# Nanobody mutations at the surface of a TetR family regulator

Target, a TetR family transcriptional regulator: MSQEARKLPYGDGRDALLAAVLDVVAEKGLRGATYRSVATRAGVNHALVTHHFGSMEGLLAATMEWSVQRSIEETGLSGIADFDGNFADTLIATVSAEPELQLFQFEMILESRRNPRIREMVERLYANYVSTVEEALARRGLDTRNEASLAIFAALDGLMLQFLTISDPDRIRAAVIQVGRLISALEATNGTAHNPPACDDSLGYDHGRTAQRDDRGP

Starting nanobody: QVQLVESGGGSVQAGGSLRLSCVASGDNLNFKAMGWFRQAPGKEREGVAALITRNGATYYADSVKGRFTVSLDNAKNTVYLQMNSLKPEDTALYYCAASYFRFFKPLAPEKYSYWGQGTQVTVSA

Backbone model:
Amino acid sequence: MSQEARKLPYGDGRDALLAAVLDVVAEKGLRGATYRSVATRAGVNHALVTHHFGSMEGLLAATMEWSVQRSIEETGLSGIADFDGNFADTLIATVSAEPELQLFQFEMILESRRNPRIREMVERLYANYVSTVEEALARRGLDTRNEASLAIFAALDGLMLQFLTISDPDRIRAAVIQVGRLISALEATNGTAHNPPACDDSLGYDHGRTAQRDDRGP
Amino acid sequence: QVQLVESGGGSVQAGGSLRLSCVASGDNLNFKAMGWFRQAPGKEREGVAALITRNGATYYADSVKGRFTVSLDNAKNTVYLQMNSLKPEDTALYYCAASYFRFFKPLAPEKYSYWGQGTQVTVSA
Repeated sequence: MSQEARKLPYGDGRDALLAAVLDVVAEKGLRGATYRSVATRAGVNHALVTHHFGSMEGLLAATMEWSVQRSIEETGLSGIADFDGNFADTLIATVSAEPELQLFQFEMILESRRNPRIREMVERLYANYVSTVEEALARRGLDTRNEASLAIFAALDGLMLQFLTISDPDRIRAAVIQVGRLISALEATNGTAHNPPACDDSLGYDHGRTAQRDDRGP
Repeated sequence: QVQLVESGGGSVQAGGSLRLSCVASGDNLNFKAMGWFRQAPGKEREGVAALITRNGATYYADSVKGRFTVSLDNAKNTVYLQMNSLKPEDTALYYCAASYFRFFKPLAPEKYSYWGQGTQVTVSA
């Protein structure tokens, strides 16, 4: 029975290879992802890379596709239009749970500058993020252009990059909440403006105190 | 290559306690999520409790929150489920599961690729 430990395990090794790619790339960059390093991390025979994916490039592509789908599902990105503090907490908790996943995506986006096959796949898969935002906004009745949805996604994506690298979690949480306020401002501009806004009225007290009443009737 | 073996099931009266164990063995035990699932006769498998190994975060089904505790002993490659204040509704076959991936919602059975054989828990009224 211990001889069976040499064989491919339940789950055929595919998931182990995907997880190993995330770990190796997060630690060593794309240059560190070789047949040997990934297979060693996964605890499987390196022939499995060719068997399941055809090549290292095939493995990287499959990992990218899987990772984007996971990010959309796990973050609940489709719920951004119903934004409250819960969305910000969910996003941060998801990225904190598996930072290697987001770090891998950043490495692949940069690699797309030099590899046209990777570029085509990354473009298609990142369009899924933007489409998810666009559909979420549409469910709130917001008729946003693709560019607005791209801008919102890019803000979130950039905030997650800062979260993983240089920023305090509380500041990032607050910034994600500000994205929600910008979405609310879009809603207000899109459907309810019928007069220019009253100026920001700082009249909290009487500036010139004469017999004049400050009557601010409607 | 990876094997999960549950133990600790049995019969107990309502209000009693049981502790389940799941021992992992094999070549790569760098799981990032581990959990307990259960399946009662005629019902679908449902998540009970799960743990993210890196930061120790735990997740519980509403029906067991406050009564069950999941924990991990890395030195023994063993995940535990402490079940207190057991009810007849807790009667089920309990499975251990593991993933090389972490999940925000780690109680979804479809997220796990590695499963044990299960251990029966029976709670008498």

The site is mostly helical. In the starting model, the nanobody's CDR3 lies across the target's A16, A19, W66 and R70 and reaches T90, A93 and T94. CDR1 meets the target around D23, R41 and A42. Several acidic target residues, including D15, E74, E98 and E100, border the nonpolar surfaces.

All structures here are predicted, and every judgment about binding comes from scoring those models, with nothing measured. Residues are numbered sequentially along each chain, without an antibody numbering scheme. Mutations are always in the nanobody, and each variant is built on and compared with the best design so far.

## CDR1 and CDR2 at the rim

D27N + R54T changes two residues with little hold on the target: D27 in CDR1 grazes the target's G43, and R54 in CDR2 grazes its P99 and E100. The variant ranks higher and becomes the best design so far. N27 hydrogen-bonds to the backbone of G43, while T54 has no consistent contact. An amide can donate a hydrogen bond where a carboxylate cannot, which may contribute, but removing the long arginine could matter as well.

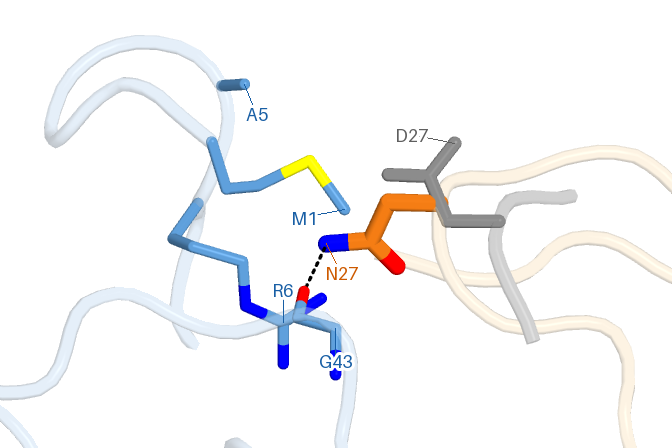
D27N near the target's M1, A5, R6 and G43, with the old side chain gray, the new one orange and target residues blue. Each close-up shows one of several predicted models, with close polar atoms joined by dashes; the text follows the consensus of the predictions, so the two can differ.

## CDR3 across the helices

In K32T + Y100P, the original lysine forms salt bridges with the target's D23 and E100, and the tyrosine rests on its D15, A16 and A19. By the model, this variant is far less likely to bind. It cannot be placed reliably on the target, so its contacts are unknown. Threonine lacks the charge for those salt bridges, and proline both removes a broad ring and constrains the backbone. Either could account for the drop.

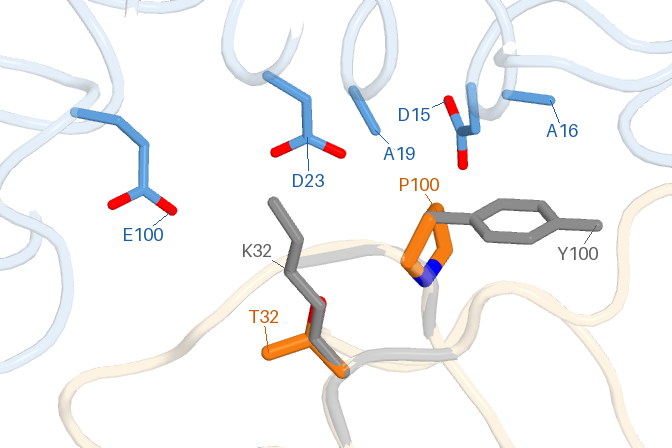
Y100P and K32T laid onto the earlier design's pose, with the target's D15, A16, A19, D23 and E100.

R102H + F103Y alters the middle of CDR3. R102 hydrogen-bonds to the target's R70 through its own backbone, bonds to the backbone of A97 and pairs with E100, while F103 lies against R70. The pair is expected to hurt, and the predicted arrangement becomes uncertain. Histidine may fit poorly at this point in the loop, though the variant cannot separate that from the added hydroxyl next door.

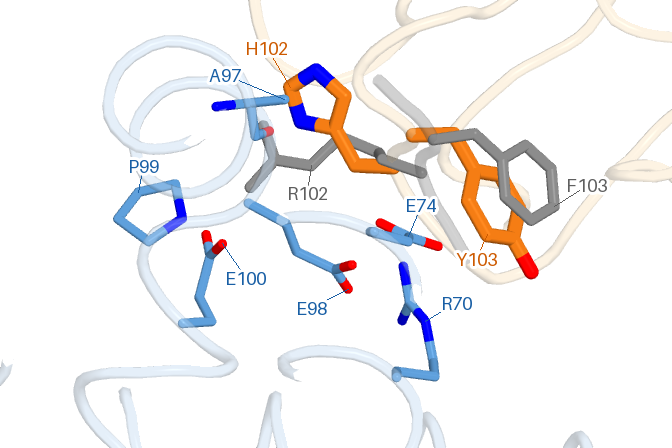
R102H and F103Y beside the target's R70, E74 and A97 to E100.

N27Q + Y100I lengthens the amide that bonds to the target's G43 and replaces the ring covering its D15, A16 and A19. The result ranks much lower, with no dependable binding geometry. Alanines leave a helix face fairly flat, and a branched isoleucine may cover it less well than a ring. The glutamine could share the blame.

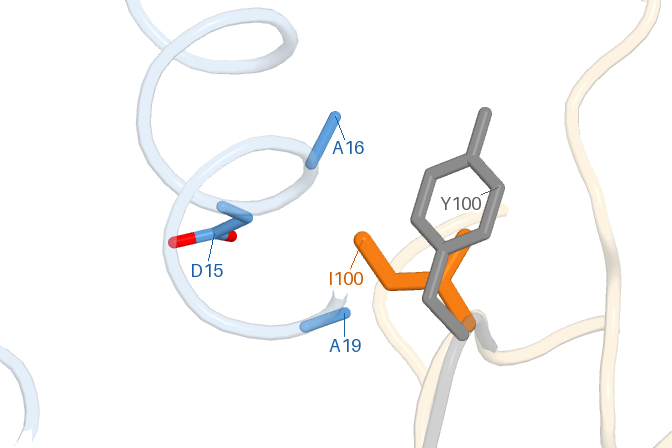
Y100I next to the target's D15, A16 and A19.

N27Y + F101Y replaces the same G43 contact and adds a hydroxyl to F101, which nestles among the target's D15, L18, A19, L22 and W66. Predicted binding suffers greatly, and the model settles on no clear placement. F101 has largely nonpolar surroundings, where a hydroxyl may be costly to bury. The bulky ring at position 27 is another possible cause.

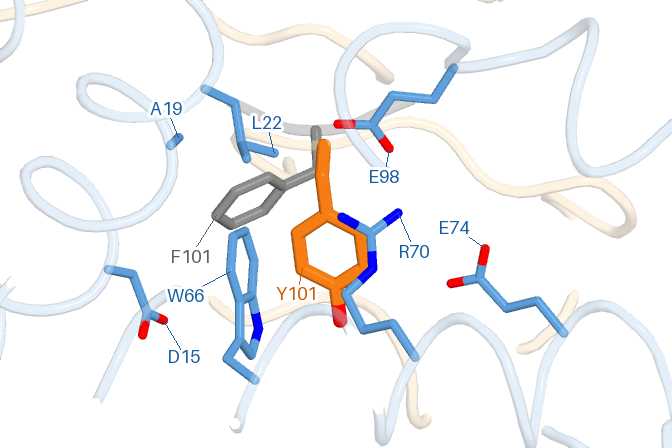
F101Y among the target's D15, A19, L22, W66, R70, E74 and E98.

K111R + S113D + Y114N moves to the end of CDR3. Here K111 forms a salt bridge with the target's E74, S113 hydrogen-bonds to its D15, and Y114 brushes that same aspartate. This combination ranks lower and yields no trustworthy complex. Arginine keeps the positive charge, but D113 would put one carboxylate beside another, making repulsion a plausible explanation.

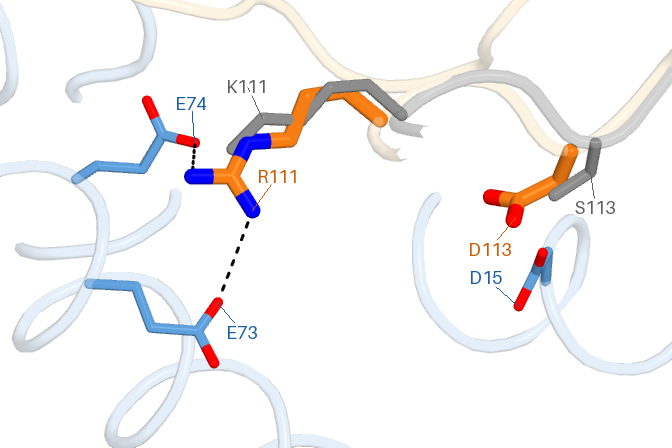
K111R and S113D with the target's D15, E73 and E74.

Y100F + F101Y moves a hydroxyl from the ring over the target's A16 and A19 to the ring beside its L18, L22 and W66. The model finds the variant less likely to bind and leaves its position unresolved. F101Y has now appeared in two lower-ranking variants, which suggests that the hydroxyl is unwelcome there, although it has a partner mutation each time.

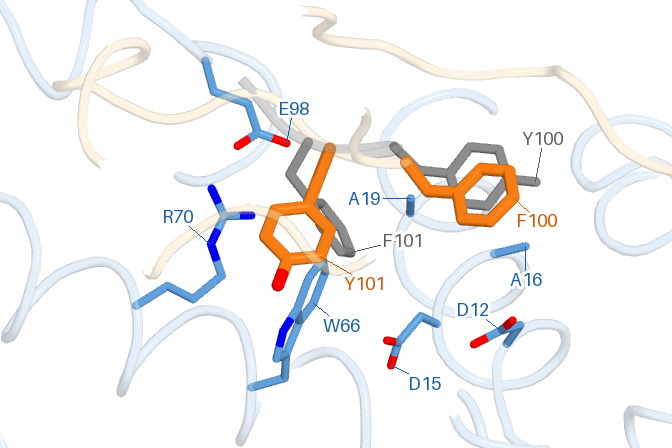
F101Y and Y100F with the target's D12, D15, A16, A19, W66, R70 and E98.

## The rim and the CDR3 tip

N27D + I52Y restores the starting aspartate in place of the asparagine bonded to the target's G43, and enlarges a CDR2 residue that has no regular contact. The ranking is essentially unchanged, so neither mutation is kept. D27 only skims the target's L8 and G43, and Y52 skims A97.

Elsewhere, the nanobody's N30 gains a hydrogen bond to the backbone of the target's R41, and F101 gains contact with E98. Meanwhile F103 loses its packing against the target's R70, and S113 its bond to D15. These changes may cancel, or the hydrogen bond at position 27 may simply be worth little.

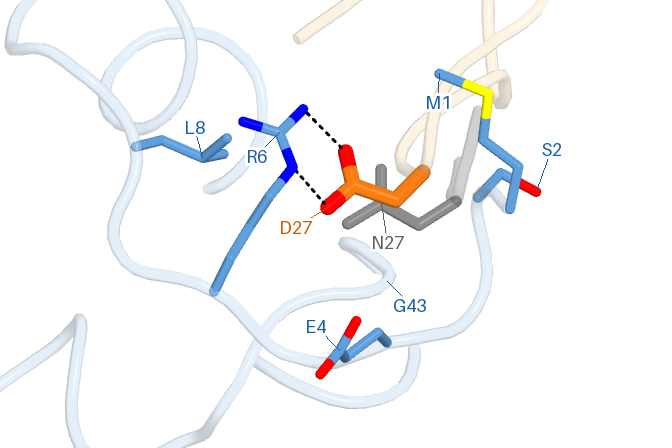
N27D near the target's M1, S2, E4, R6, L8 and G43.

F103R + K105Y replaces the ring lying against the target's R70 and a lysine in slight contact with its E74. This is expected to hurt badly, and no convincing placement emerges. R103 would bring a positive charge close to R70, while Y105 removes one near E74. Both changes could work against the local pattern of charge.

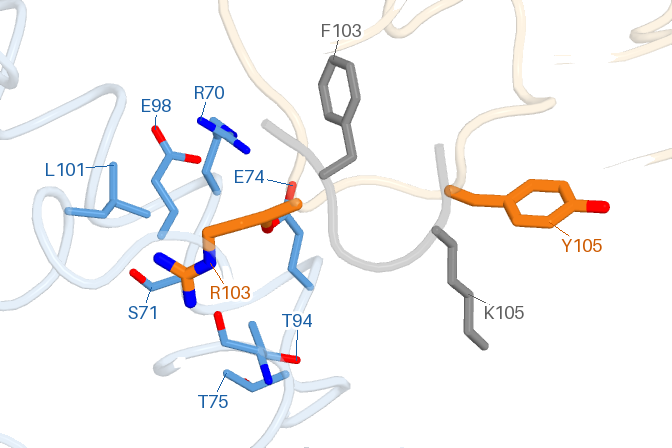
F103R and K105Y with the target's R70, S71, E74, T75, T94, E98 and L101.

N27I + R102G + F103Y removes the amide bonded to the target's G43, strips away the arginine side chain that reaches its A97 and E100, and adds a hydroxyl to the ring against R70. The variant ranks higher, and all three mutations pass into the new best design so far.

I27 packs against the target's G43. G102 keeps the backbone hydrogen bond to R70 and adds one to E98, while Y103 sits only loosely near R70, E74 and A97. The nanobody's K32 gains packing and a salt bridge with the target's E98, and I52 now meets A97, although Y100 loses contact with D15. Glycine may let the loop settle closer in a way histidine does not. F103Y occurs alongside both, so it is unlikely to explain the difference, but N27I could contribute.

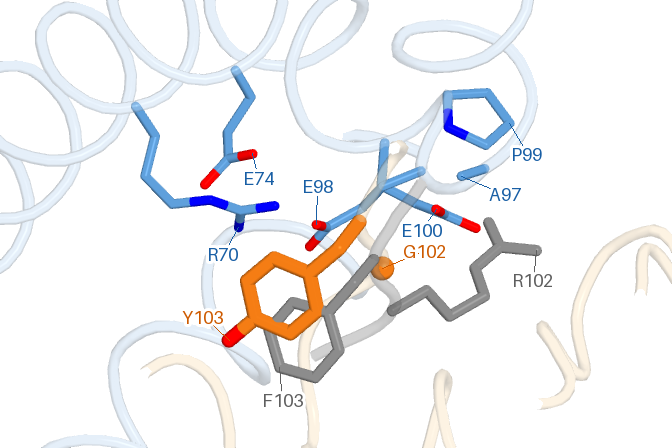
R102G and F103Y beside the target's R70, E74 and A97 to E100.

## The aromatic contacts and their neighbors

I27R + N55D + F104L touches all three CDRs. I27 rests on the target's G43, N55 lightly meets its S96 and A97, and F104 covers T90, A93 and T94. The variant falls far lower in the ranking. R27 and D55 keep much the same contacts as the residues they replace, whereas L104 loses the packing and instead makes a backbone hydrogen bond to the target's E74. Losing a flat ring over these small side chains is the likeliest cause, though the two new charges may also matter.

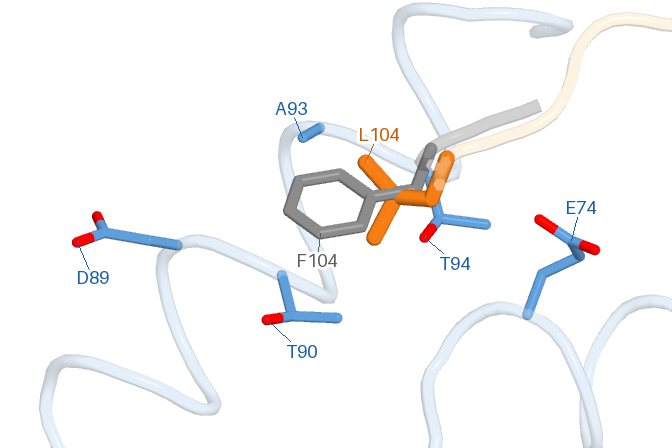
F104L with the target's E74, D89, T90, A93 and T94.

Y100W + S113A enlarges the ring on the target's A16 and A19 and trims a serine that now only grazes D15. By the model, binding becomes less likely. W100 covers both alanines and reaches D15, A113 has no stable contact, and the nanobody shifts on the target. The larger ring may push the rest of the interface out of register, so its extra contact need not be a benefit.

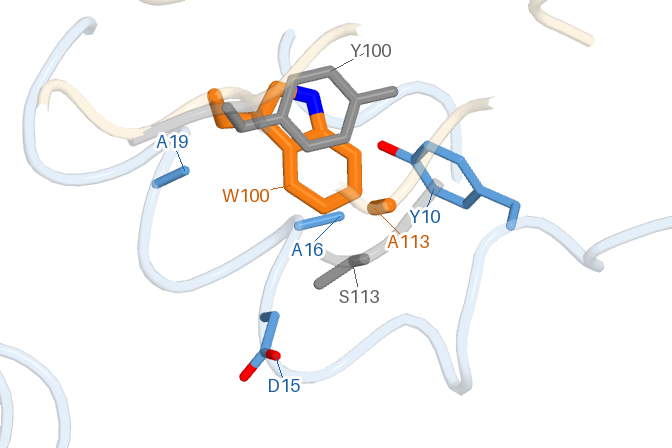
Y100W and S113A near the target's Y10, D15, A16 and A19.

F101Y + Y103F changes the ring that sits among the target's D15, L18, A19, W66, R70 and E98, along with the one loosely touching R70, E74 and A97. It ranks lower. Y101 hydrogen-bonds to the backbone of D15 and still packs against A19, W66 and R70, but it loses L18 and E98. F103 remains peripheral. As the earlier F101Y variants hint, accommodating the hydroxyl probably costs more than a hydrogen bond returns.

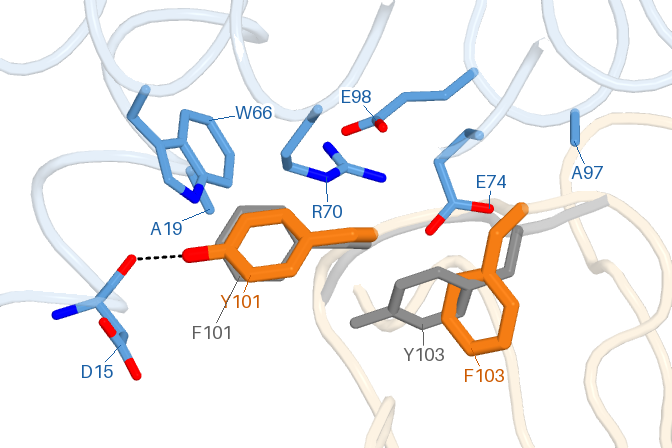
F101Y and Y103F with the target's D15, A19, W66, R70, E74, A97 and E98.

N30Y + Y103F pairs the same reversion at position 103, near the target's R70, E74 and A97, with a change to a CDR1 asparagine that just reaches its R41. These mutations are expected to help, and both are kept. Y30 packs against R41, while F103 makes the same light contacts as the tyrosine did. An aromatic ring is a good partner for arginine, so Y30 is the more likely source of the gain, although it is not tested alone.

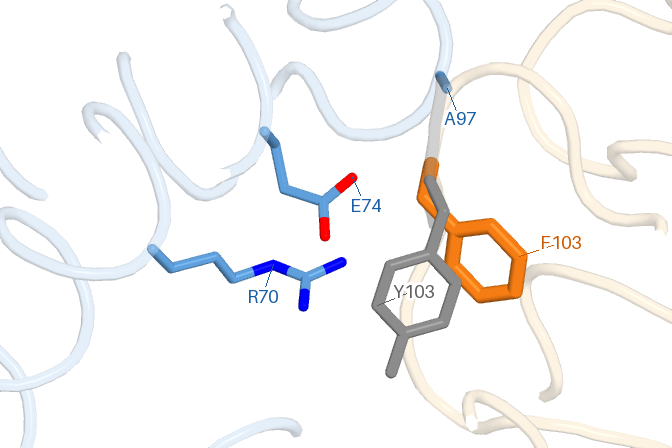
Y103F beside the target's R70, E74 and A97.

## The resulting complex

The last variant is the best overall: QVQLVESGGGSVQAGGSLRLSCVASGINLYFKAMGWFRQAPGKEREGVAALITTNGATYYADSVKGRFTVSLDNAKNTVYLQMNSLKPEDTALYYCAASYFGFFKPLAPEKYSYWGQGTQVTVSA

It carries D27I + N30Y + R54T + R102G relative to the start and ranks far higher, with a confidently predicted interface. CDR2 is engaged in this model: I52 and T54 pack against the target's A97, T54 also meets P99, and T54 and N55 hydrogen-bond to the backbones of A97 and S96, respectively.

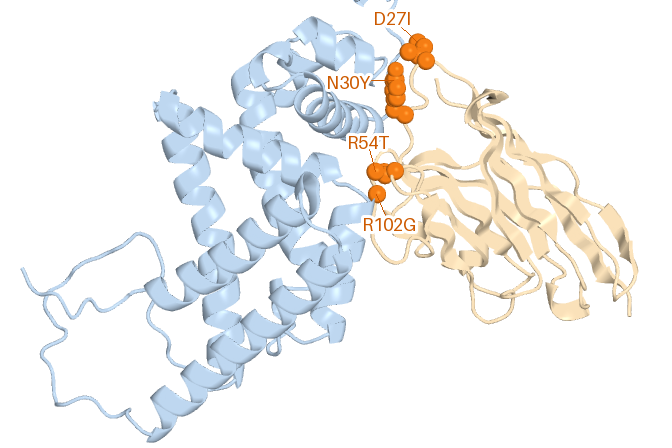
The final complex, with the target pale blue, the nanobody pale orange and side chains that differ from the start as orange spheres.

## What the target favors

The predictions favor an aromatic CDR3, with Y100 over the target's A16 and A19, F101 beside its W66 and R70, and F104 over T90, A93 and T94. Glycine suits nanobody position 102, where the backbone supplies the hydrogen bonds, and position 103 accepts phenylalanine or tyrosine.

Around this core, the favored design keeps K32 facing the target's D23, E98 and E100, and K111 facing E74. In CDR1, I27 meets the target's G43, N28 bonds to the backbones of R41 and A42, and Y30 lies against R41.

The models argue against a hydroxyl at nanobody position 101, a replacement for Y100 or a smaller side chain at 104. They also disfavor placing like charges beside the target's D15 or R70. Every variant combines mutations, so these preferences are inferences, and the one against F101Y recurs most consistently.